User: The target is a bacterial ShKT domain-containing protein, and the binder is an antibody Fv.

Target sequence: MKRYRINKNTSNNPNGNNEVHNEDCYFYSRILSYEDLGLHVNCQSAVAEAKRRCYVRADGCKTCSPTCHRG

Starting Fv: VH: QVQLQESGPGLVKPSETLSLTCTVSGGSISGDFLSWVRQPPGKGLEWIGYIRRRGITNYNPSLKSRLTISVDMSKSQFSLTLSSATAADTAVYYCARESDDEDINAIAYWGQGTLVTVSS VL: DIVMTQSPLSLPVTPGEPASISCRSSQSFPHELDHNLLAWYLQKPGQSPQLLIYLVSNRLSGVPDRFSGSGSGTDFTLKISRVEAEDVGVYYCMQSQDESYTFGQGTRLEIK

Folding the sequences together gives this model.
């Protein structure tokens, strides 16, 4: 299981998607405005939790969560 | 008060492995992003790679095939090996650590540097 | 791979005069972050590099206010409003926007 975060500020995201990052992701350590999603076994679980919290276009980070990345 | 000290042989023969260790004191090695940086004599700085406390590494693409960075938490040390050394690997090698202040997100602590010469 | 290009590479300056160092990236910084991880370092003669500016424009505590950083997109600048003798050394910009860090090639500042 890994801890996940989702970025809150989407002003730089090309499609306006919030992206989830696991704790091993480079960007997990670098985003300044985020919400902690807790522990998840995979990115699918983290994205589902983000959507439950009303991040309706939540997406996986291309780097750390490619199977959940839709662009 | 974080202090870093490089150690290892100053002379390496061509084709052999260059090996260095950095000892971290005055702060926790459990901080994130521990880097190696080198500087050939009279030339600029070149980032070699980092290791994170969970063992996650990223390497400069030009060195990746020959490079290993590792950490020993019990000794408060992290290490560099660079296989198949050539004269182009002659440089001052610095170990470095990013700031504990997450808002800075930049390398802030540097060792003194150690010269490694690759020569027959 | 983000290449950082500095100009000038050699910068002779009369004491008390301003200095300006340019750093240009080969591509726009990736958008995954809402800020630019662009730092400036000074390496004084015989010393290890020291951090001056982080996040484009923030001075590290203890850095004199004659140093300022600015920039956006692909163009970044370090300015010294009045050069002093202690400012001699090589200045490097460095990006850590993605996980493959790169330094500029360095700008040697000298008193003429």
């Amino acid at each position: 299981m890994k801890r996940y975060r989702i970025n809150k500020n989407t002003s730089n995201n090309p499609n306006g998607n919030n992206e989830v990052h696991n704790e091993d992701c480079y960007f997990y350590s670098r985003i300044l405005s985020y919400e902690d999603l807790g522990l998840h076994v995979n990115c699918q679980s983290a994205v589902a939790e983000a959507k439950r919290r009303c991040y309706v276009r939540a997406d996986g980070c291309k780097t750390c969560s490619p199977t959940c990345h839709r662009g | 008060q974080v202090q870093l000290q490089e150690s290892g042989p100053g002379l390496v023969k061509p084709s052999e492995t260059l090996s260095l260790t950095c000892t971290v004191s005055g702060g926790s090695i459990s901080g994130d992003f521990l880097s190696w940086v080198r500087q050939p004599p009279g030339k600029g700085l070149e980032w070699i790679g980092y290791i994170r406390r969970r063992g996650i590494t990223n390497y400069n693409p030009s060195l990746k095939s020959r490079l290993t960075i590792s950490v020993d938490m019990s000794k408060s040390q992290f290490s560099l090996t660079l296989s198949s050394a050539t004269a182009a690997d002659t440089a001052v090698y610095y170990c470095a650590r990013e700031s504990d202040d997450e808002d800075i997100n930049a390398i802030a602590y540097w060792g003194q540097g150690t010269l490694v010469t690759v020569s027959s | 791979d983000i290449v950082m290009t500095q100009s000038p590479l050699s910068l002779p300056v009369t004491p008390g005069e301003p200095a300006s160092i340019s750093c240009r990236s080969s591509q726009s910084f990736p958008h995954e972050l809402d800020h630019n991880l662009l730092a400036w370092y000074l390496q004084k003669p015989g010393q290890s590099p020291q951090l001056l500016i982080y996040l484009v424009s923030n001075r590290l505590s203890g850095v004199p206010d004659r140093f300022s950083g600015s920039g956006s997109g692909t163009d970044f600048t370090l300015k010294i409003s009045r050069v002093e003798a202690e400012d001699v050394g090589v200045y490097y910009c460095m990006q850590s926007q993605d996980e493959s860090y790169t330094f500029g090639q360095g700008t040697r500042l000298e008193i003429k």

Where is the site?

Model: It is mostly loops, including target Asn9, Asn12 and Glu23 through Phe27, plus helical Ser29 and Arg30 and the adjoining Ile31 and Leu32. Numbering is sequential along each chain. All structures and binding effects here come from computation, not laboratory measurement.

User: With the starting Fv as the reference, would heavy Y50W and I56V plus light E99R bind weaker or stronger?

Model: Probably neither; the prediction is roughly equal. Heavy Trp50 and light Arg99 still touch target Tyr26, and heavy Val56 still meets target Asp24. Preserving these contacts may be enough, despite changes in size and charge.

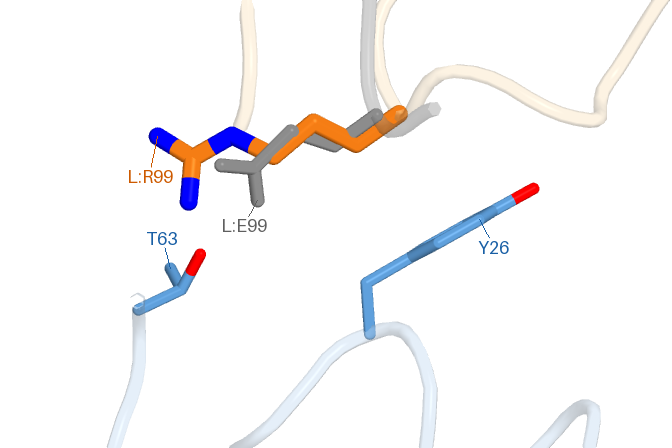
Light E99R is shown with target Tyr26 and Thr63, with the old side chain gray, the new one orange and target residues blue. Throughout, dashed lines are the polar contacts of just the one model drawn; the text goes by what most predictions agree on, which may be fewer bonds.

User: Is light L37Y in CDR-L1 worth pursuing?

Model: Not for binding, which is predicted unchanged. Tyrosine keeps leucine's contact with target Arg30 and adds a hydrogen bond to its backbone. Several heavy-chain contacts with target Ser29 disappear, perhaps offsetting that.

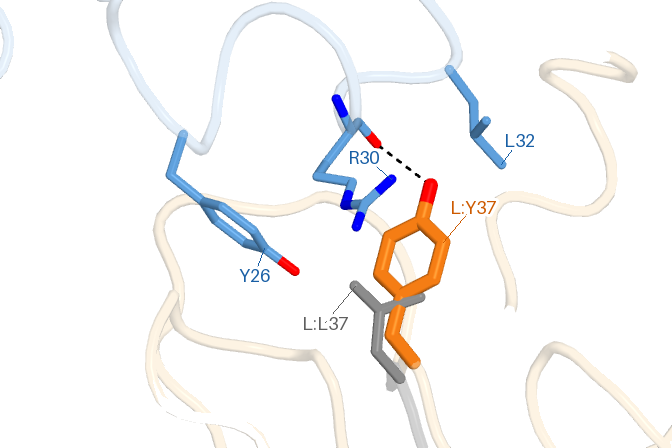
Light L37Y is shown with target Tyr26, Arg30 and Leu32.

User: Does the Fv bind better with heavy I56S in CDR-H2?

Model: No, it is modelled as about the same. Isoleucine rests against target Asp24, while the smaller serine makes no lasting contact, so that packing seems dispensable.

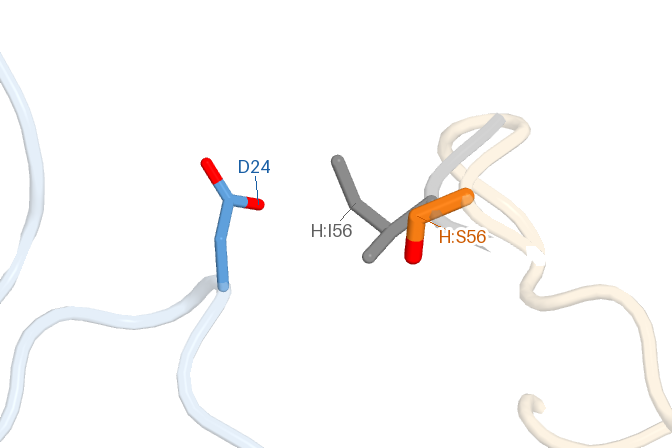
Heavy I56S is shown with target Asp24.

User: Is heavy E98D in CDR-H3 predicted to be the better binder?

Model: No, predicted comparable. Aspartate is shorter than glutamate but keeps the salt bridge to target Arg30.

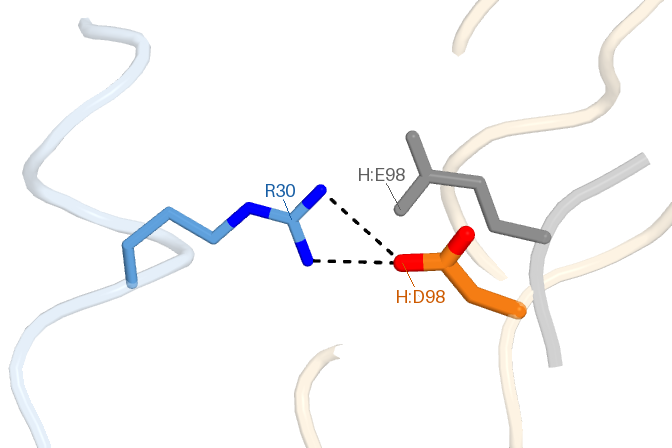
Heavy E98D is shown with target Arg30.

User: Would light D98I in CDR-L3 weaken or strengthen binding?

Model: Neither, by the prediction. Both residues only graze target Tyr26, probably leaving a hydrophobic side chain little to bury.

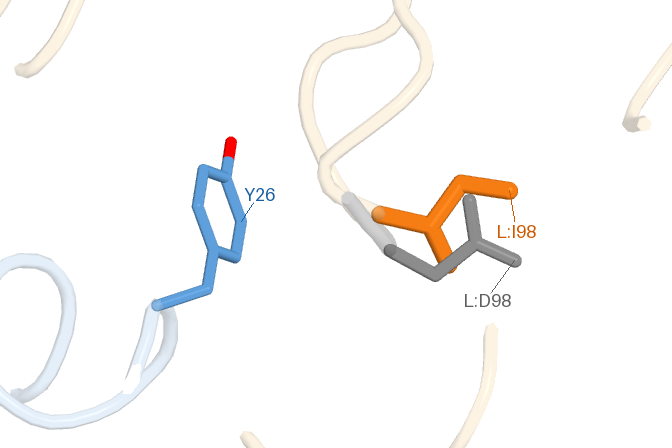
Light D98I is shown with target Tyr26.

User: Is light Y101P, also in CDR-L3, worth pursuing?

Model: Not for binding; no real change is expected. Tyrosine lies against target Tyr26 and hydrogen-bonds to Arg30, and proline does neither. The contacts don't explain why this loss is tolerated.

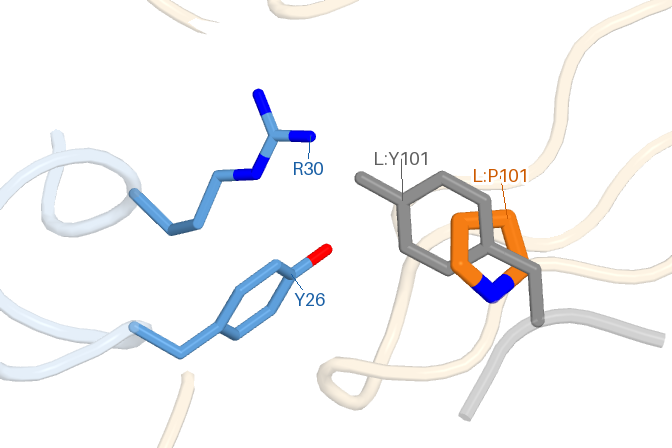
Light Y101P is shown with target Tyr26 and Arg30.

User: Does heavy R52D in CDR-H2 improve binding?

Model: No, predicted binding is far worse. Arginine hydrogen-bonds to target Ser29 and the backbone of Asp24 and Cys25. The mutant cannot be placed reliably on the target. Plausibly, aspartate cannot replace those bonds and is repelled by target Glu23 and Asp24.

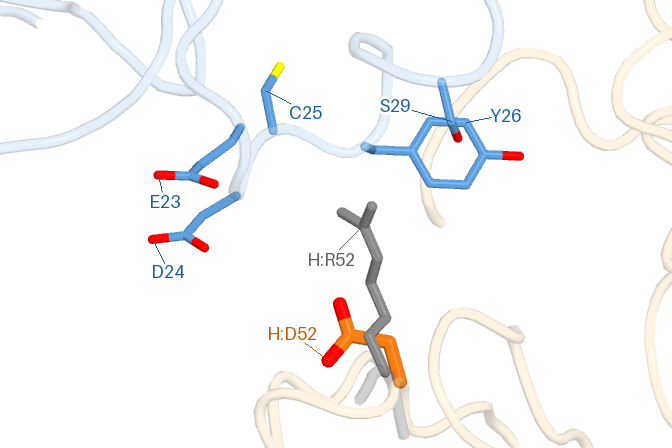
Heavy R52D is shown with target Glu23, Asp24, Cys25, Tyr26 and Ser29.

User: Is the mutant with heavy R54H and I56N plus light Q97L predicted to be better?

Model: No, predicted worse. Heavy Arg54 forms salt bridges with target Glu23 and Asp24, whereas His54 and Asn56 only brush Asp24. Light position 97 stays peripheral. The lost charge pairing is a likely cause, though no mutation is isolated.

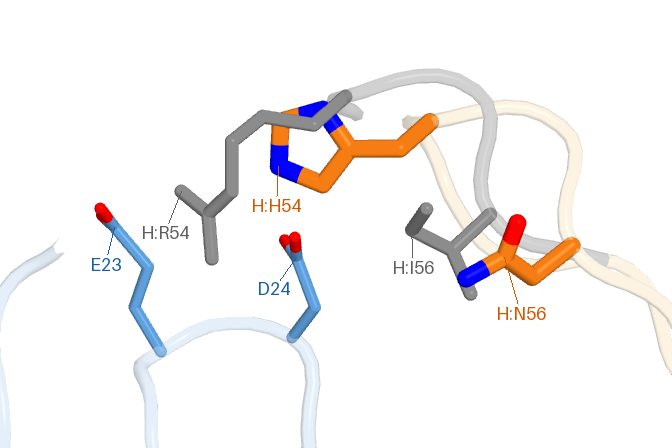
Heavy R54H and I56N are shown with target Glu23 and Asp24.

User: Would heavy R54K bind weaker or stronger?

Model: The two are computed as roughly equal. Lysine keeps the salt bridges to target Glu23 and Asp24, suggesting that positive charge matters more here than arginine's shape.

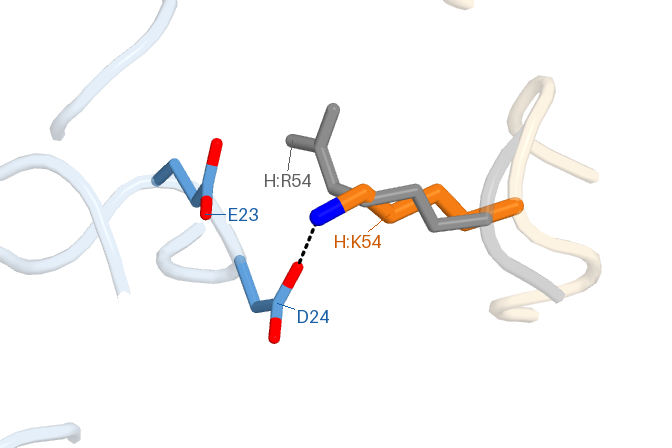
Heavy R54K is shown with target Glu23 and Asp24.

User: Is heavy R52Y with light E32L and D34E worth pursuing?

Model: No, it is predicted to bind worse. Heavy Tyr52 loses arginine's hydrogen bonds to the target. In CDR-L1, Leu32 moves from target Phe27 to Asn7, His21 and Ile31, while Glu34 keeps the bond to target Asn9 and also reaches Leu32 and Ser33. Losing heavy Arg52 may outweigh those additions, but the effects cannot be separated.

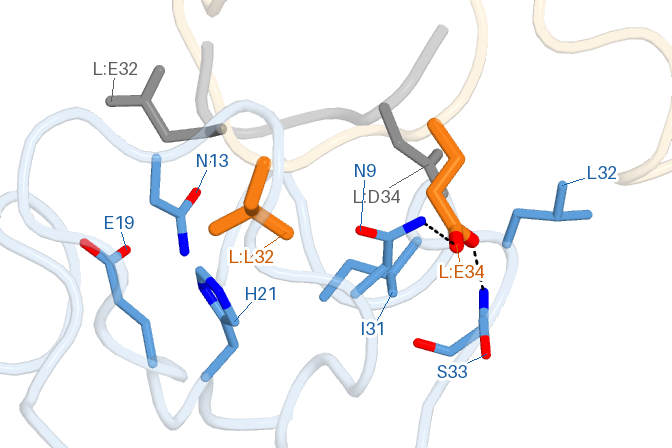
Light E32L and D34E are shown with target Asn9, His21, Ile31, Leu32 and Ser33.

User: Does the Fv bind better with heavy N105L in CDR-H3?

Model: Yes, it is predicted to bind better, and this mutant becomes the reference. Asparagine touches and hydrogen-bonds to target Arg30. Leucine gives up the bond but nestles against both Arg30 and Leu32, and light His35 gains contact with target Ile31. This patch appears to reward nonpolar packing.

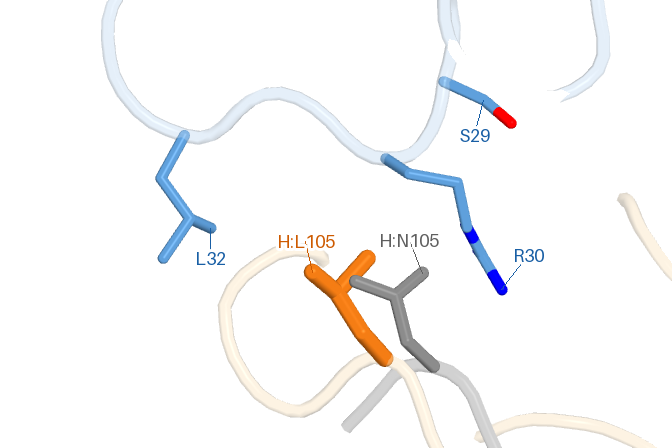
Heavy N105L is shown with target Ser29, Arg30 and Leu32.

User: Is adding heavy D32K and D103G plus light H31Q predicted to give a better binder?

Model: Yes, predicted better, and all three carry forward into the reference. Light Gln31 meets target Asn12, where histidine touched Pro14. Heavy Lys32 loses aspartate's faint contact with target Ser29, and position 103 stays marginal. Elsewhere, heavy Arg53 gains a salt bridge to target Glu23. A more positive heavy chain may suit that acidic patch, but no single mutation can be credited.

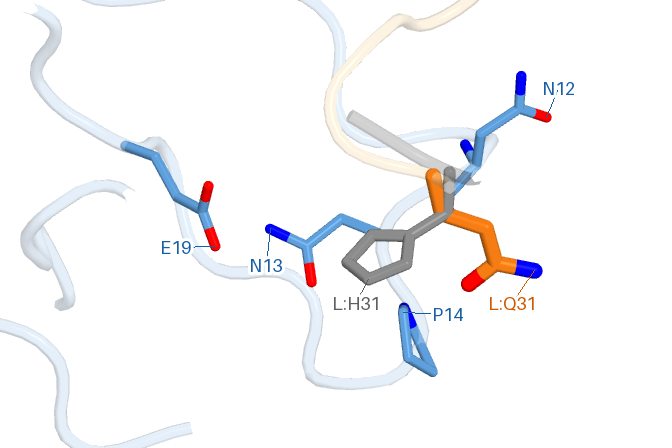
Light H31Q is shown with target Asn12, Asn13, Pro14 and Glu19.

User: Would heavy E98P bind weaker or stronger than this reference?

Model: Weaker, the prediction says. Proline loses the salt bridge to target Arg30 and may also distort CDR-H3. Since aspartate is tolerated, an acid seems to be what this position needs.

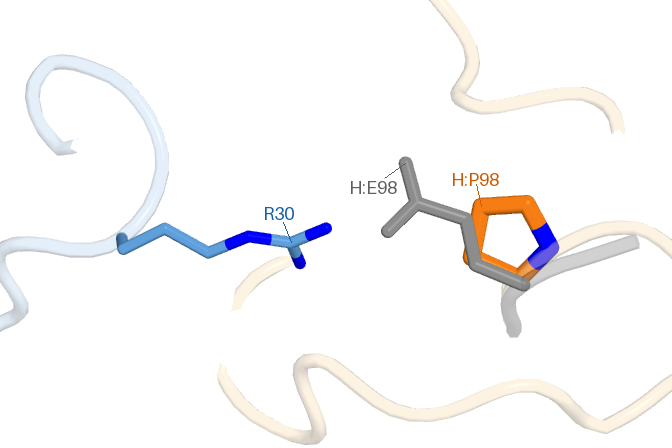
Heavy E98P is shown with target Arg30.

User: Is heavy F33L and E102F with light D98I worth pursuing?

Model: No, modelled binding is worse. In CDR-H1, Phe33 sits against target Tyr26 and Arg30, which leucine hardly reaches. The other two positions remain at the fringe. With light D98I neutral earlier, the lost aromatic ring is the likeliest cause, though E102F could contribute.

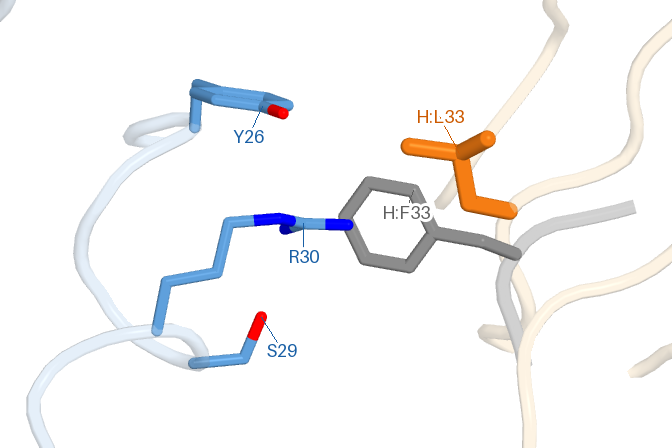
Heavy F33L is shown with target Tyr26, Ser29 and Arg30.

User: Does heavy L105E improve binding?

Model: No, it is predicted worse. Glutamate gains a salt bridge to target Arg30 but loses leucine's contact with target Leu32. Light His35 also leaves target Ile31, and light Leu55 leaves Leu32. As with asparagine, a polar bond seems a poor substitute for hydrophobic packing.

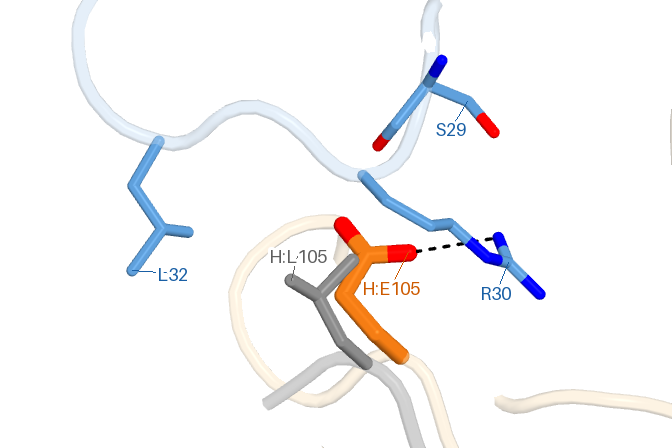
Heavy L105E is shown with target Ser29, Arg30 and Leu32.

User: Which design is best overall?

Model: The one carrying heavy D32K, D103G and N105L with light H31Q. It is predicted to bind far better than the start, with moderate confidence in the modelled interface.

Final Fv: VH: QVQLQESGPGLVKPSETLSLTCTVSGGSISGKFLSWVRQPPGKGLEWIGYIRRRGITNYNPSLKSRLTISVDMSKSQFSLTLSSATAADTAVYYCARESDDEGILAIAYWGQGTLVTVSS VL: DIVMTQSPLSLPVTPGEPASISCRSSQSFPQELDHNLLAWYLQKPGQSPQLLIYLVSNRLSGVPDRFSGSGSGTDFTLKISRVEAEDVGVYYCMQSQDESYTFGQGTRLEIK

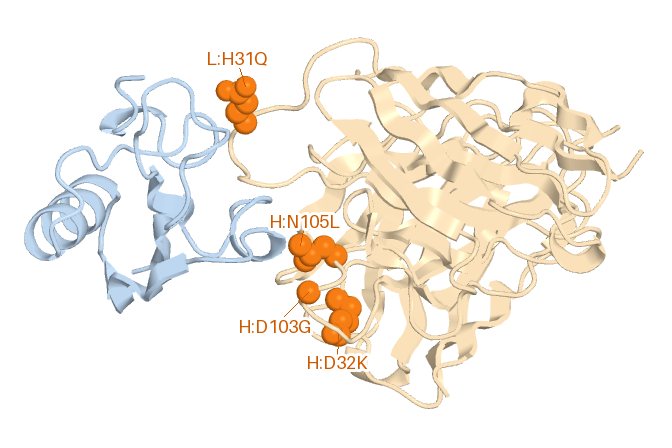
The final complex shows the target in pale blue, the binder in pale orange and the changed side chains as orange spheres.

User: What does this target want from a binder?

Model: The predictions favor positive side chains facing target Glu23 and Asp24: arginine at heavy 52, and arginine or lysine at heavy 54, with heavy Arg53 joining in. Around target Arg30, they favor an acid at heavy 98, leucine at heavy 105 reaching target Leu32, and probably an aromatic ring at heavy 33 against target Tyr26. Light residues 31 to 35 cover target Asn9, Asn12, Phe27 and Ile31, though their individual preferences are unresolved. Heavy 56 and light 37, 98 and 101 tolerate the changes tried.

The predictions argue against an acid at heavy 52, proline at heavy 98 and polar residues at heavy 105, even one that forms a salt bridge.